# Nanobody substitutions against Marinospirillum FlgN

The target was FlgN from Marinospirillum, a member of a family of flagellar export chaperones, and the binder was a 120-residue nanobody.

Target sequence: MSTNSTQAFKDLLLVAIGNLKKLLQVVEQEYQLLQTGASDAEELEALTEKKNQLLQQIEVDVDQRKEFLKTQDLNPDMDGLESFFASLPEANAAALRKGWNQLISLLEKIHQQNNINGRLINRALQHFDVLLNAMQETQGKVRVYHPSGGAGDLNIPRNLGKA

Starting nanobody: QVQLQESGGGLVQPGGSLRLSCAASGLTFNIGVMSWYRQAPGKERELVATTLLSDGSAQYADSVKGRFTISRDNAKNTVSLQMNSLKPEDTAVYYCNLINLESKKPPNYWGQGTQVTVSS

Co-folded model of the target and the binder:
Amino acid sequence: MSTNSTQAFKDLLLVAIGNLKKLLQVVEQEYQLLQTGASDAEELEALTEKKNQLLQQIEVDVDQRKEFLKTQDLNPDMDGLESFFASLPEANAAALRKGWNQLISLLEKIHQQNNINGRLINRALQHFDVLLNAMQETQGKVRVYHPSGGAGDLNIPRNLGKA
Amino acid sequence: QVQLQESGGGLVQPGGSLRLSCAASGLTFNIGVMSWYRQAPGKERELVATTLLSDGSAQYADSVKGRFTISRDNAKNTVSLQMNSLKPEDTAVYYCNLINLESKKPPNYWGQGTQVTVSS
């Protein structure tokens, strides 16, 4: 495996890591607003839009990683990624694995924080509904509450961990 | 199919200790977040402790810091919660939660819960 393919994958990792770091910052900012009683709905809406834009970019990052594996005649999944690392000189594989592990840790932190934020948002929505007694006028407004939080209201892609 | 099974709950006196365990079947621990939540009667379910499967780093609710420790056993696909210096306010049903970040599996799993009762 040439140094060109190592550098190409490294460049993809660096872009993806950068986008995940930005998304983590947004989710952490969202947490801070929710912890203080989130009185500024405009600020929360701005964070939601920023989060959606980053999720779109992260989808592109995932697609680019899958396309890279295909150019190496590998399956576009975790087995293909492991085969790619195994095909490289030991030092190159170690460096790329370090970057990959950083990407995975960021993804885990984002999902953890988003789940926490989702539960806080569900609490706020419940209180808001009590205060707005006119909001119950149409059928089909019943929400299914999940103990895992209102992550369903915050469109986080479920396949971010895929190679 | 991923399933979570909690164990280790029971009745204990104040100041006592318990160790909860959560066994996952149907996956290997590679990528994800494992957490313990608890729900006391009449209260909302709250986060107690959480750990990242990739590196084992942990975070705790303020009410349990210094008393509870979350840990992972890679060989057994289990996550444990060591609970020391238990107080009556720790009485709750404790739930294991897994956010699975592996492909093609549902992203979020809950166990059935295990009762912890701290009573004199």

The starting site lay on a helical stretch of the target from I104 to I116, where hydrophobic side chains sit among E108, H111 and Q112. All three nanobody CDRs contributed, and binder G32 and S54 hydrogen-bonded to target E108. Residues are numbered sequentially along each chain, not by an antibody scheme.

All structures and outcomes here came from computation, and none was checked by experiment. Each candidate was built from and compared with the reference, meaning the best design up to that point. Substitutions always refer to the binder.

## I31→S, L52→N and S54→T

In the starting design, I31 of CDR1 lay against target I104 and E108. In CDR2, L52 contacted target E108, K109 and Q112, and S54 hydrogen-bonded to E108. The calculation disfavored this candidate and could not place it reliably on the target. Trading two hydrophobic side chains for polar ones may have cost packing, but the three substitutions could not be judged separately.

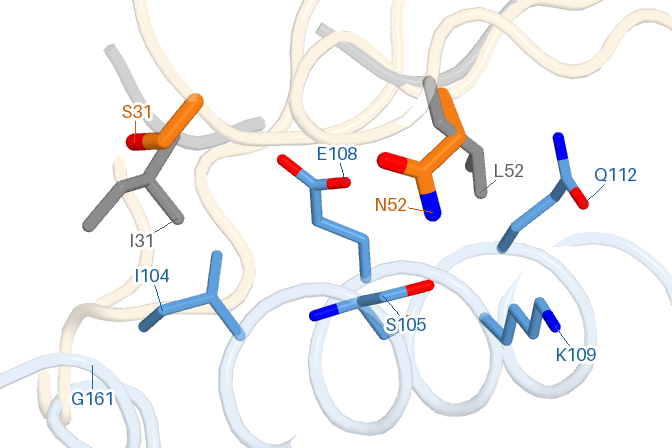
L52→N and I31→S are overlaid on the reference pose near target I104, E108, K109 and Q112, with old side chains gray, new ones orange and target residues blue. These views use one predicted model apiece and draw its polar contacts as dashes; the text counts only contacts that most of the models share.

## I31→T, L53→Y and S103→A

I31 contacted target I104 and E108, L53 of CDR2 only grazed E108, and S103 of CDR3 had no lasting contact. Computed binding went down, and the binding mode became uncertain. Threonine keeps isoleucine's branching but is smaller and more polar, so poorer packing at 31 was one possible cause.

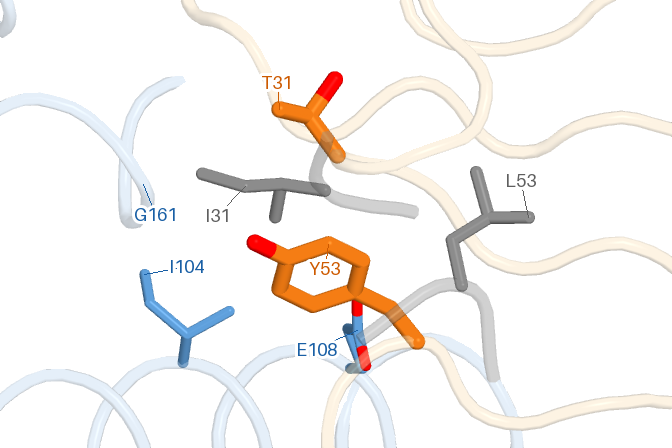
I31→T and L53→Y are overlaid on the reference pose beside target I104 and E108.

## I31→Y

This candidate changed only the isoleucine resting on target I104 and E108. Predicted affinity was lower, and no dependable pose emerged. The position may suit a compact aliphatic side chain better than a large ring with a polar tip.

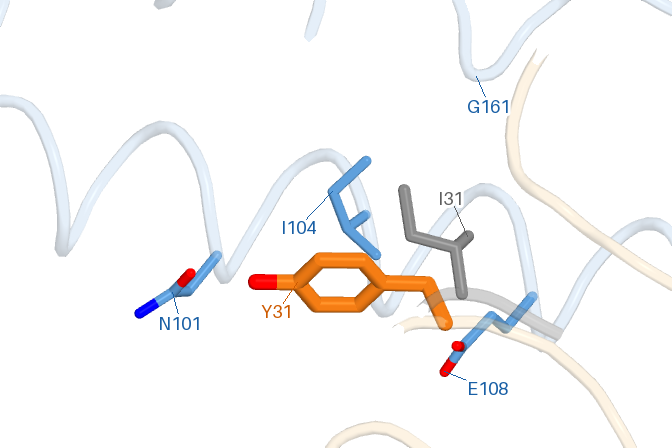
I31→Y is overlaid on the reference pose near target N101, I104 and E108.

## L53→T and P107→I

L53 brushed target E108, while P107 in CDR3 made no regular contact. The pair was disfavored by the calculation, with no well-defined complex. Such sparse contacts did not explain the result, although removing a proline could have loosened the loop.

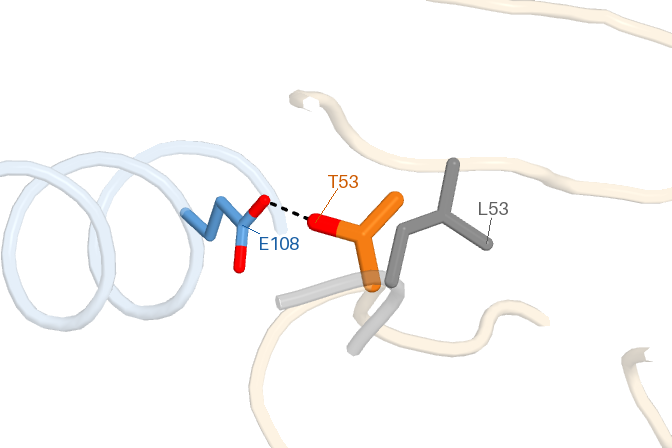
L53→T is shown beside target E108.

## S54→L and P107→K

S54 hydrogen-bonded to target E108 through both backbone and side chain, whereas P107 lay outside the interface. Computed binding fell, and the pose was unresolved. Leucine cannot replace serine's hydroxyl as a partner for a carboxylate, a plausible cost, though the proline substitution may also have contributed.

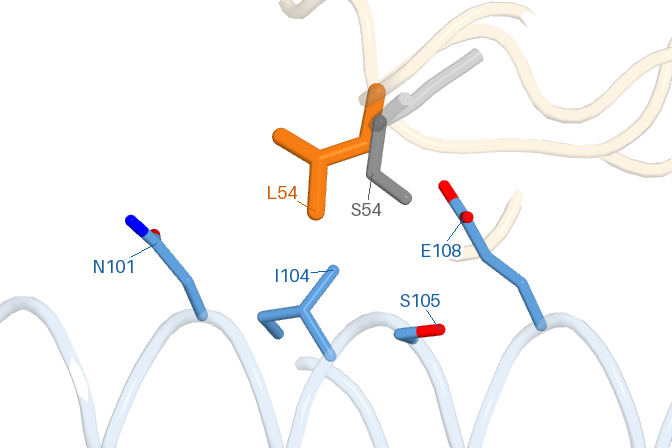
S54→L is overlaid on the reference pose near target I104, S105 and E108.

## V33→T

V33 in CDR1 sat against target E108 and Q112. Threonine gave a lower predicted affinity and no trustworthy placement. Because the two side chains are nearly the same shape, the result suggested that this spot needs a nonpolar surface, even between polar target residues.

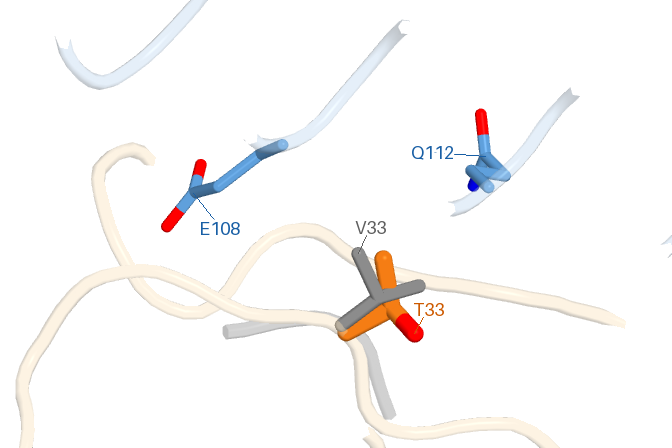
V33→T is shown with target E108 and Q112.

## L52→A

L52 spanned target E108, K109 and Q112. The calculation favored alanine, and this candidate became the reference.

A52 touched only E108, and the nanobody shifted. Binder S57 gained a backbone hydrogen bond to target Q112, while binder I31 lost its E108 contact and binder D55 came close to that like-charged residue. The smaller side chain probably let CDR2 settle against the helix in a way that outweighed these costs.

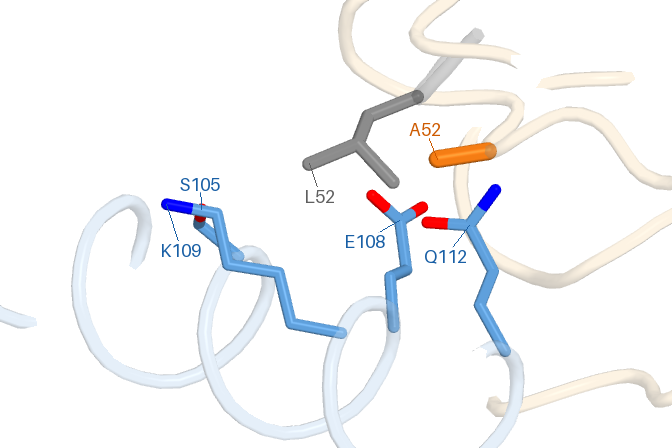
L52→A is shown among target S105, E108, K109 and Q112.

## P106→K

P106 in CDR3 had no persistent contact with the target. Computed binding went down. The pose shifted, but lysine found no steady partner either. Contacts therefore offered no explanation, and a change in loop conformation was only a possibility.

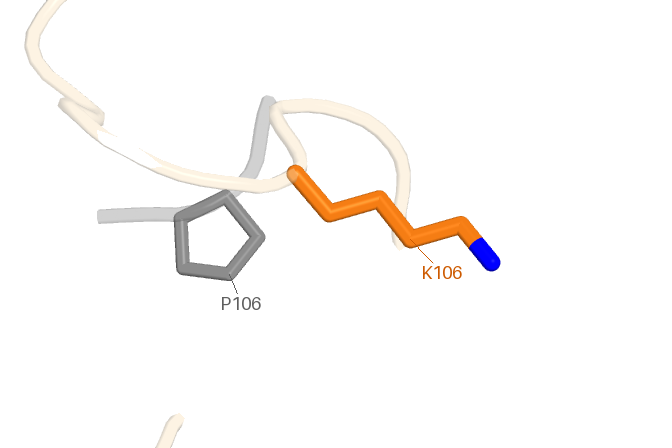
P106→K is shown with the old binder overlaid on the new pose and no target residue close enough to draw.

## L53→Y, S103→Q and N108→Y

These binder residues made only glancing contacts: L53 with target E108, S103 with target M78, and N108 with target G149. Predicted affinity was much lower, and the complex could not be modelled with confidence. Each replacement was larger, so crowding at the interface edge was conceivable, but none was isolated.

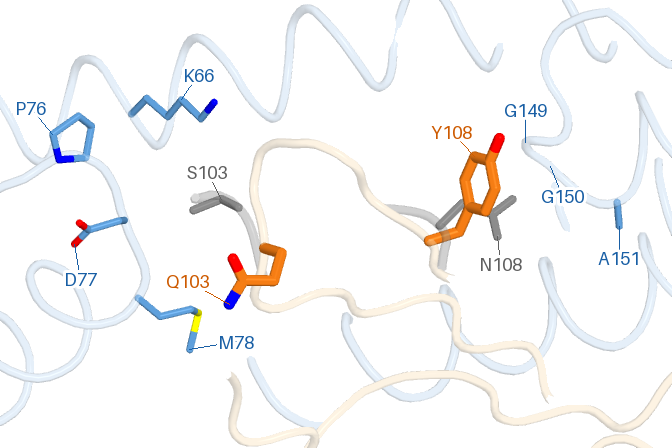
N108→Y and S103→Q are overlaid on the reference pose near target D77, M78, G149 and G150.

## I99→L, L101→T and S103→G

In CDR3, I99 contacted target H111, L101 lay across target L107, E108 and H111, and S103 skimmed target M78. The calculation strongly disfavored the combination and gave no reliable pose. Threonine at 101 would shrink a central hydrophobic contact, though reshaping 99 or adding a flexible glycine could also have mattered.

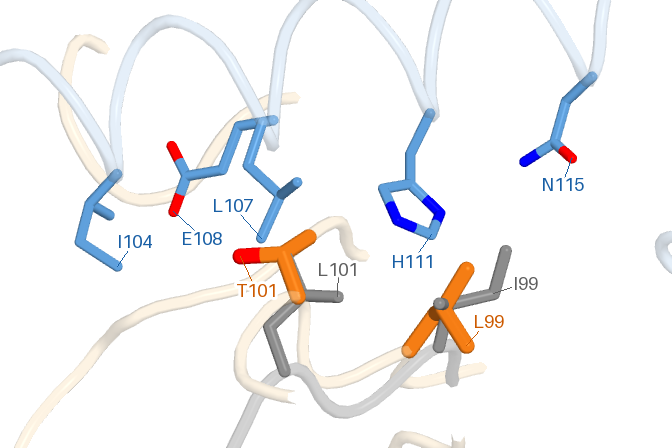
L101→T and I99→L are shown near target L107, E108 and H111.

## I31→N, S54→K and L101→R

I31 rested on target I104, S54 hydrogen-bonded to target E108, and L101 covered target L107, E108 and H111. Computed binding dropped sharply, leaving the placement uncertain. Positive charges near E108 might look complementary, but any attraction apparently failed to offset losing two hydrophobic side chains and the serine hydroxyl.

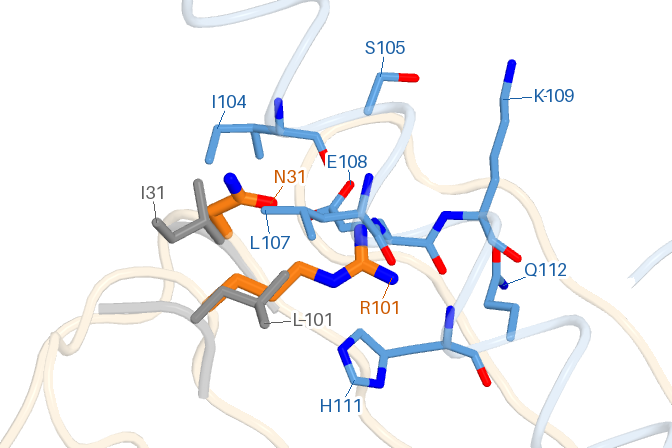
L101→R and I31→N are overlaid on the reference pose near target I104, L107, E108 and H111.

## I31→M, T50→A and L53→F

I31 contacted target I104, T50 of CDR2 lay against target Q112, and L53 was at the fringe of E108. This candidate had a far lower predicted affinity and no settled binding mode. All the new side chains were nonpolar, so hydrophobicity alone seemed insufficient. Altered shape or lost packing against Q112 may have been responsible.

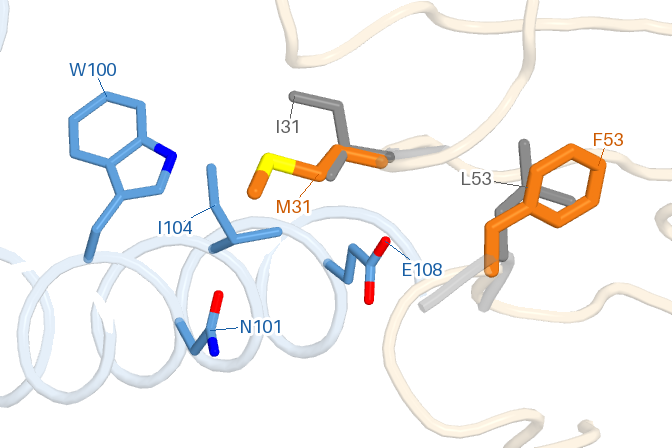
I31→M and L53→F are overlaid on the reference pose near target W100, I104 and E108.

## I99→V

I99 leaned on target H111, and valine shortened it by one carbon. Computed binding went down steeply, and no credible pose remained. The contact with the histidine probably depended on side-chain reach.

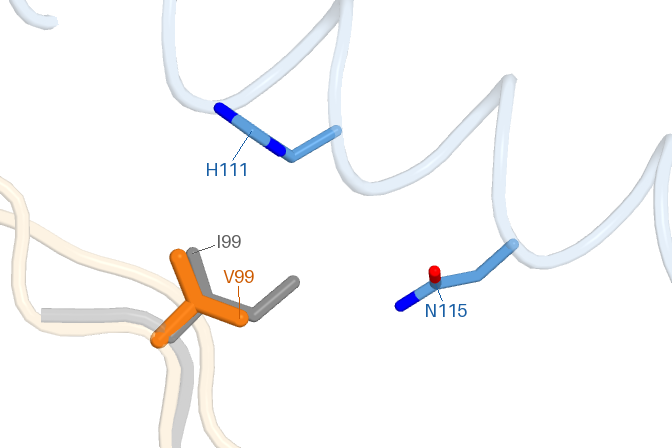
I99→V is overlaid on the reference pose beside target H111 and N115.

## T28→K and I99→Y

T28 in CDR1 had no consistent target contact, and I99 touched target H111. Predicted affinity was higher, and the pair was carried forward in a new reference.

K28 formed a salt bridge with target D79, and Y99 kept the H111 contact. As the pose shifted, binder F29 reached target M78 and E82, and binder I31 also reached M78. Both the charge pair and an aromatic ring against histidine were chemically reasonable gains, but their shares could not be separated.

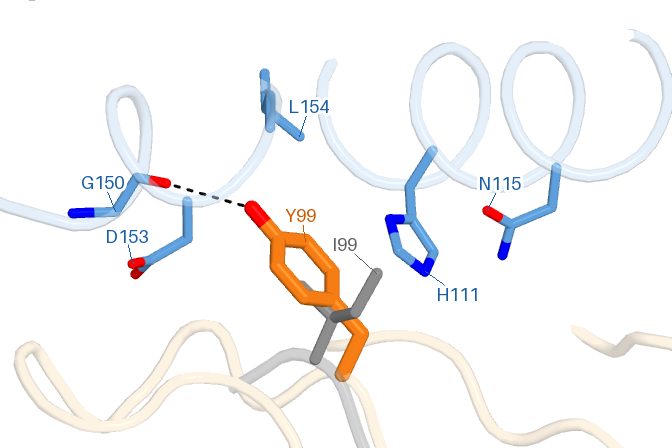
I99→Y is shown with target H111, N115 and D153.

## K104→F, P106→K and N108→D

Binder K104 in CDR3 touched target D77 but sat near the like charge of target K66. Binder P106 and N108 had no stable contacts in this reference. The candidate was favored by the calculation and became the reference with all three substitutions.

F104 nestled among target K66, L69, P76, D77, M78, L81 and W100. Binder K106 grazed target D153, and binder D108 met target N155. In the shifted pose, binder E102 gained a backbone-to-backbone hydrogen bond with target M78, while binder D55 lost a salt bridge to target K109.

Filling a largely hydrophobic pocket while removing a charge repulsion was the likeliest explanation, although F104 was never tried alone. P106→K had been disfavored by itself in an earlier reference, so its contribution here remained unclear.

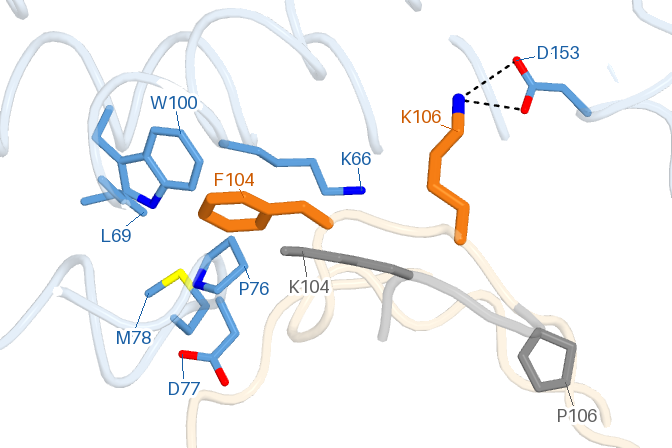
K104→F and P106→K are shown near target K66, L69, M78, W100 and D153, with the old binder overlaid on the new pose.

## P107→Y

Binder P107 still made no sustained contact with the target. Computed binding was essentially unchanged, and the reference was kept. Tyrosine did not engage the target either, consistent with a position outside the interface.

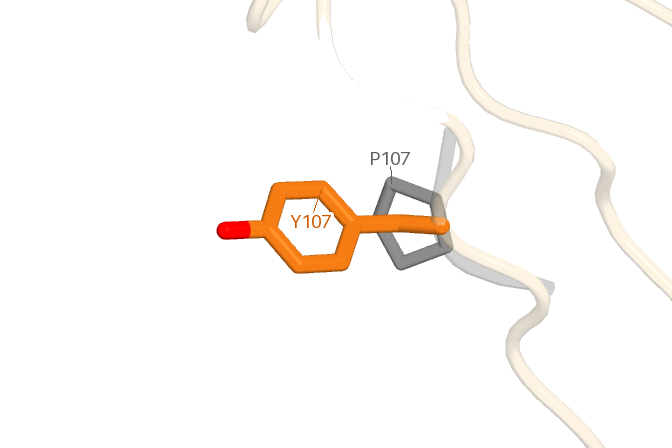
P107→Y is shown with no target residue close enough to draw.

## S35→R

S35, at the end of CDR1, lightly touched target N115. Arginine was heavily disfavored by the calculation, and the complex lost its defined pose. A long, charged side chain probably had too little room near target H111 and N115.

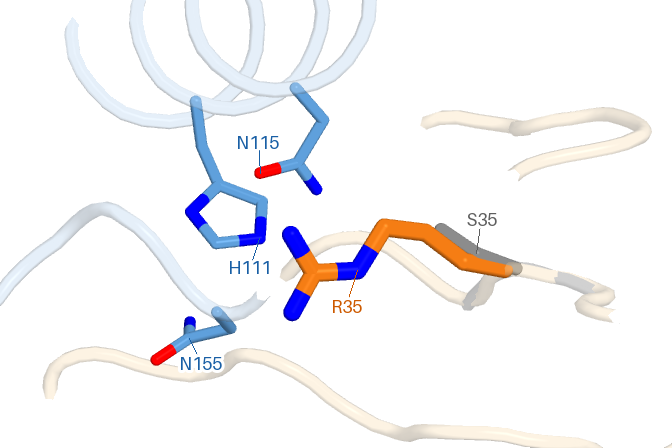
S35→R is overlaid on the reference pose near target H111, N115 and N155.

## The final design

The best design overall carried T28→K, L52→A, I99→Y, K104→F, P106→K and N108→D. Its predicted affinity was much higher than that of the start, and its interface was modelled with confidence.

Final nanobody: QVQLQESGGGLVQPGGSLRLSCAASGLKFNIGVMSWYRQAPGKERELVATTALSDGSAQYADSVKGRFTISRDNAKNTVSLQMNSLKPEDTAVYYCNLYNLESFKKPDYWGQGTQVTVSS

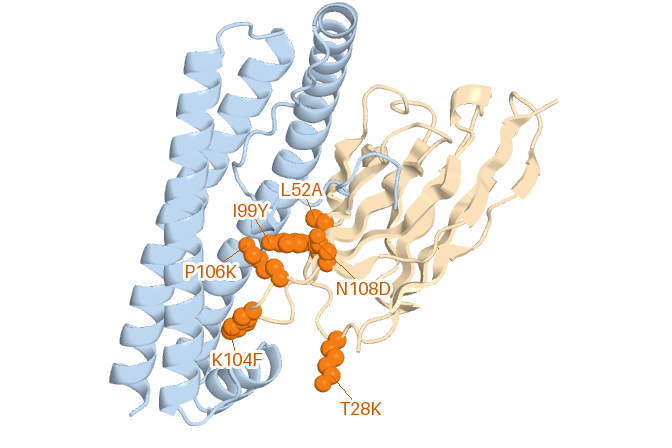
The whole final complex is shown with the target pale blue, the binder pale orange and side chains that differ from the start as orange spheres.

## What this target wants from a binder

The predictions favored aliphatic side chains at binder I31, V33 and L101 along the target helix from I104 to Q112, with binder G32 and S54 hydrogen-bonding to target E108. They also favored a small residue at binder 52 and enough reach at 99 to cover target H111, as tyrosine provided.

Beyond that helix, the favored combinations placed a phenylalanine at binder 104 in the pocket lined by target L69, M78, L81 and W100, and a lysine at binder 28 opposite target D79. The framework contributed too, with binder Y37 hydrogen-bonded to target N115, L47 against target I116, and E46 paired with target R119, though these positions were never varied.

On their own, tyrosine at binder 31, threonine at 33, valine at 99 and arginine at 35 each lowered predicted affinity and are best avoided. Replacing S54 or L101 was disfavored too, but only ever alongside other substitutions. Overall, the predictions favored preserving the close fit around target E108 and H111 while extending the interface toward target M78.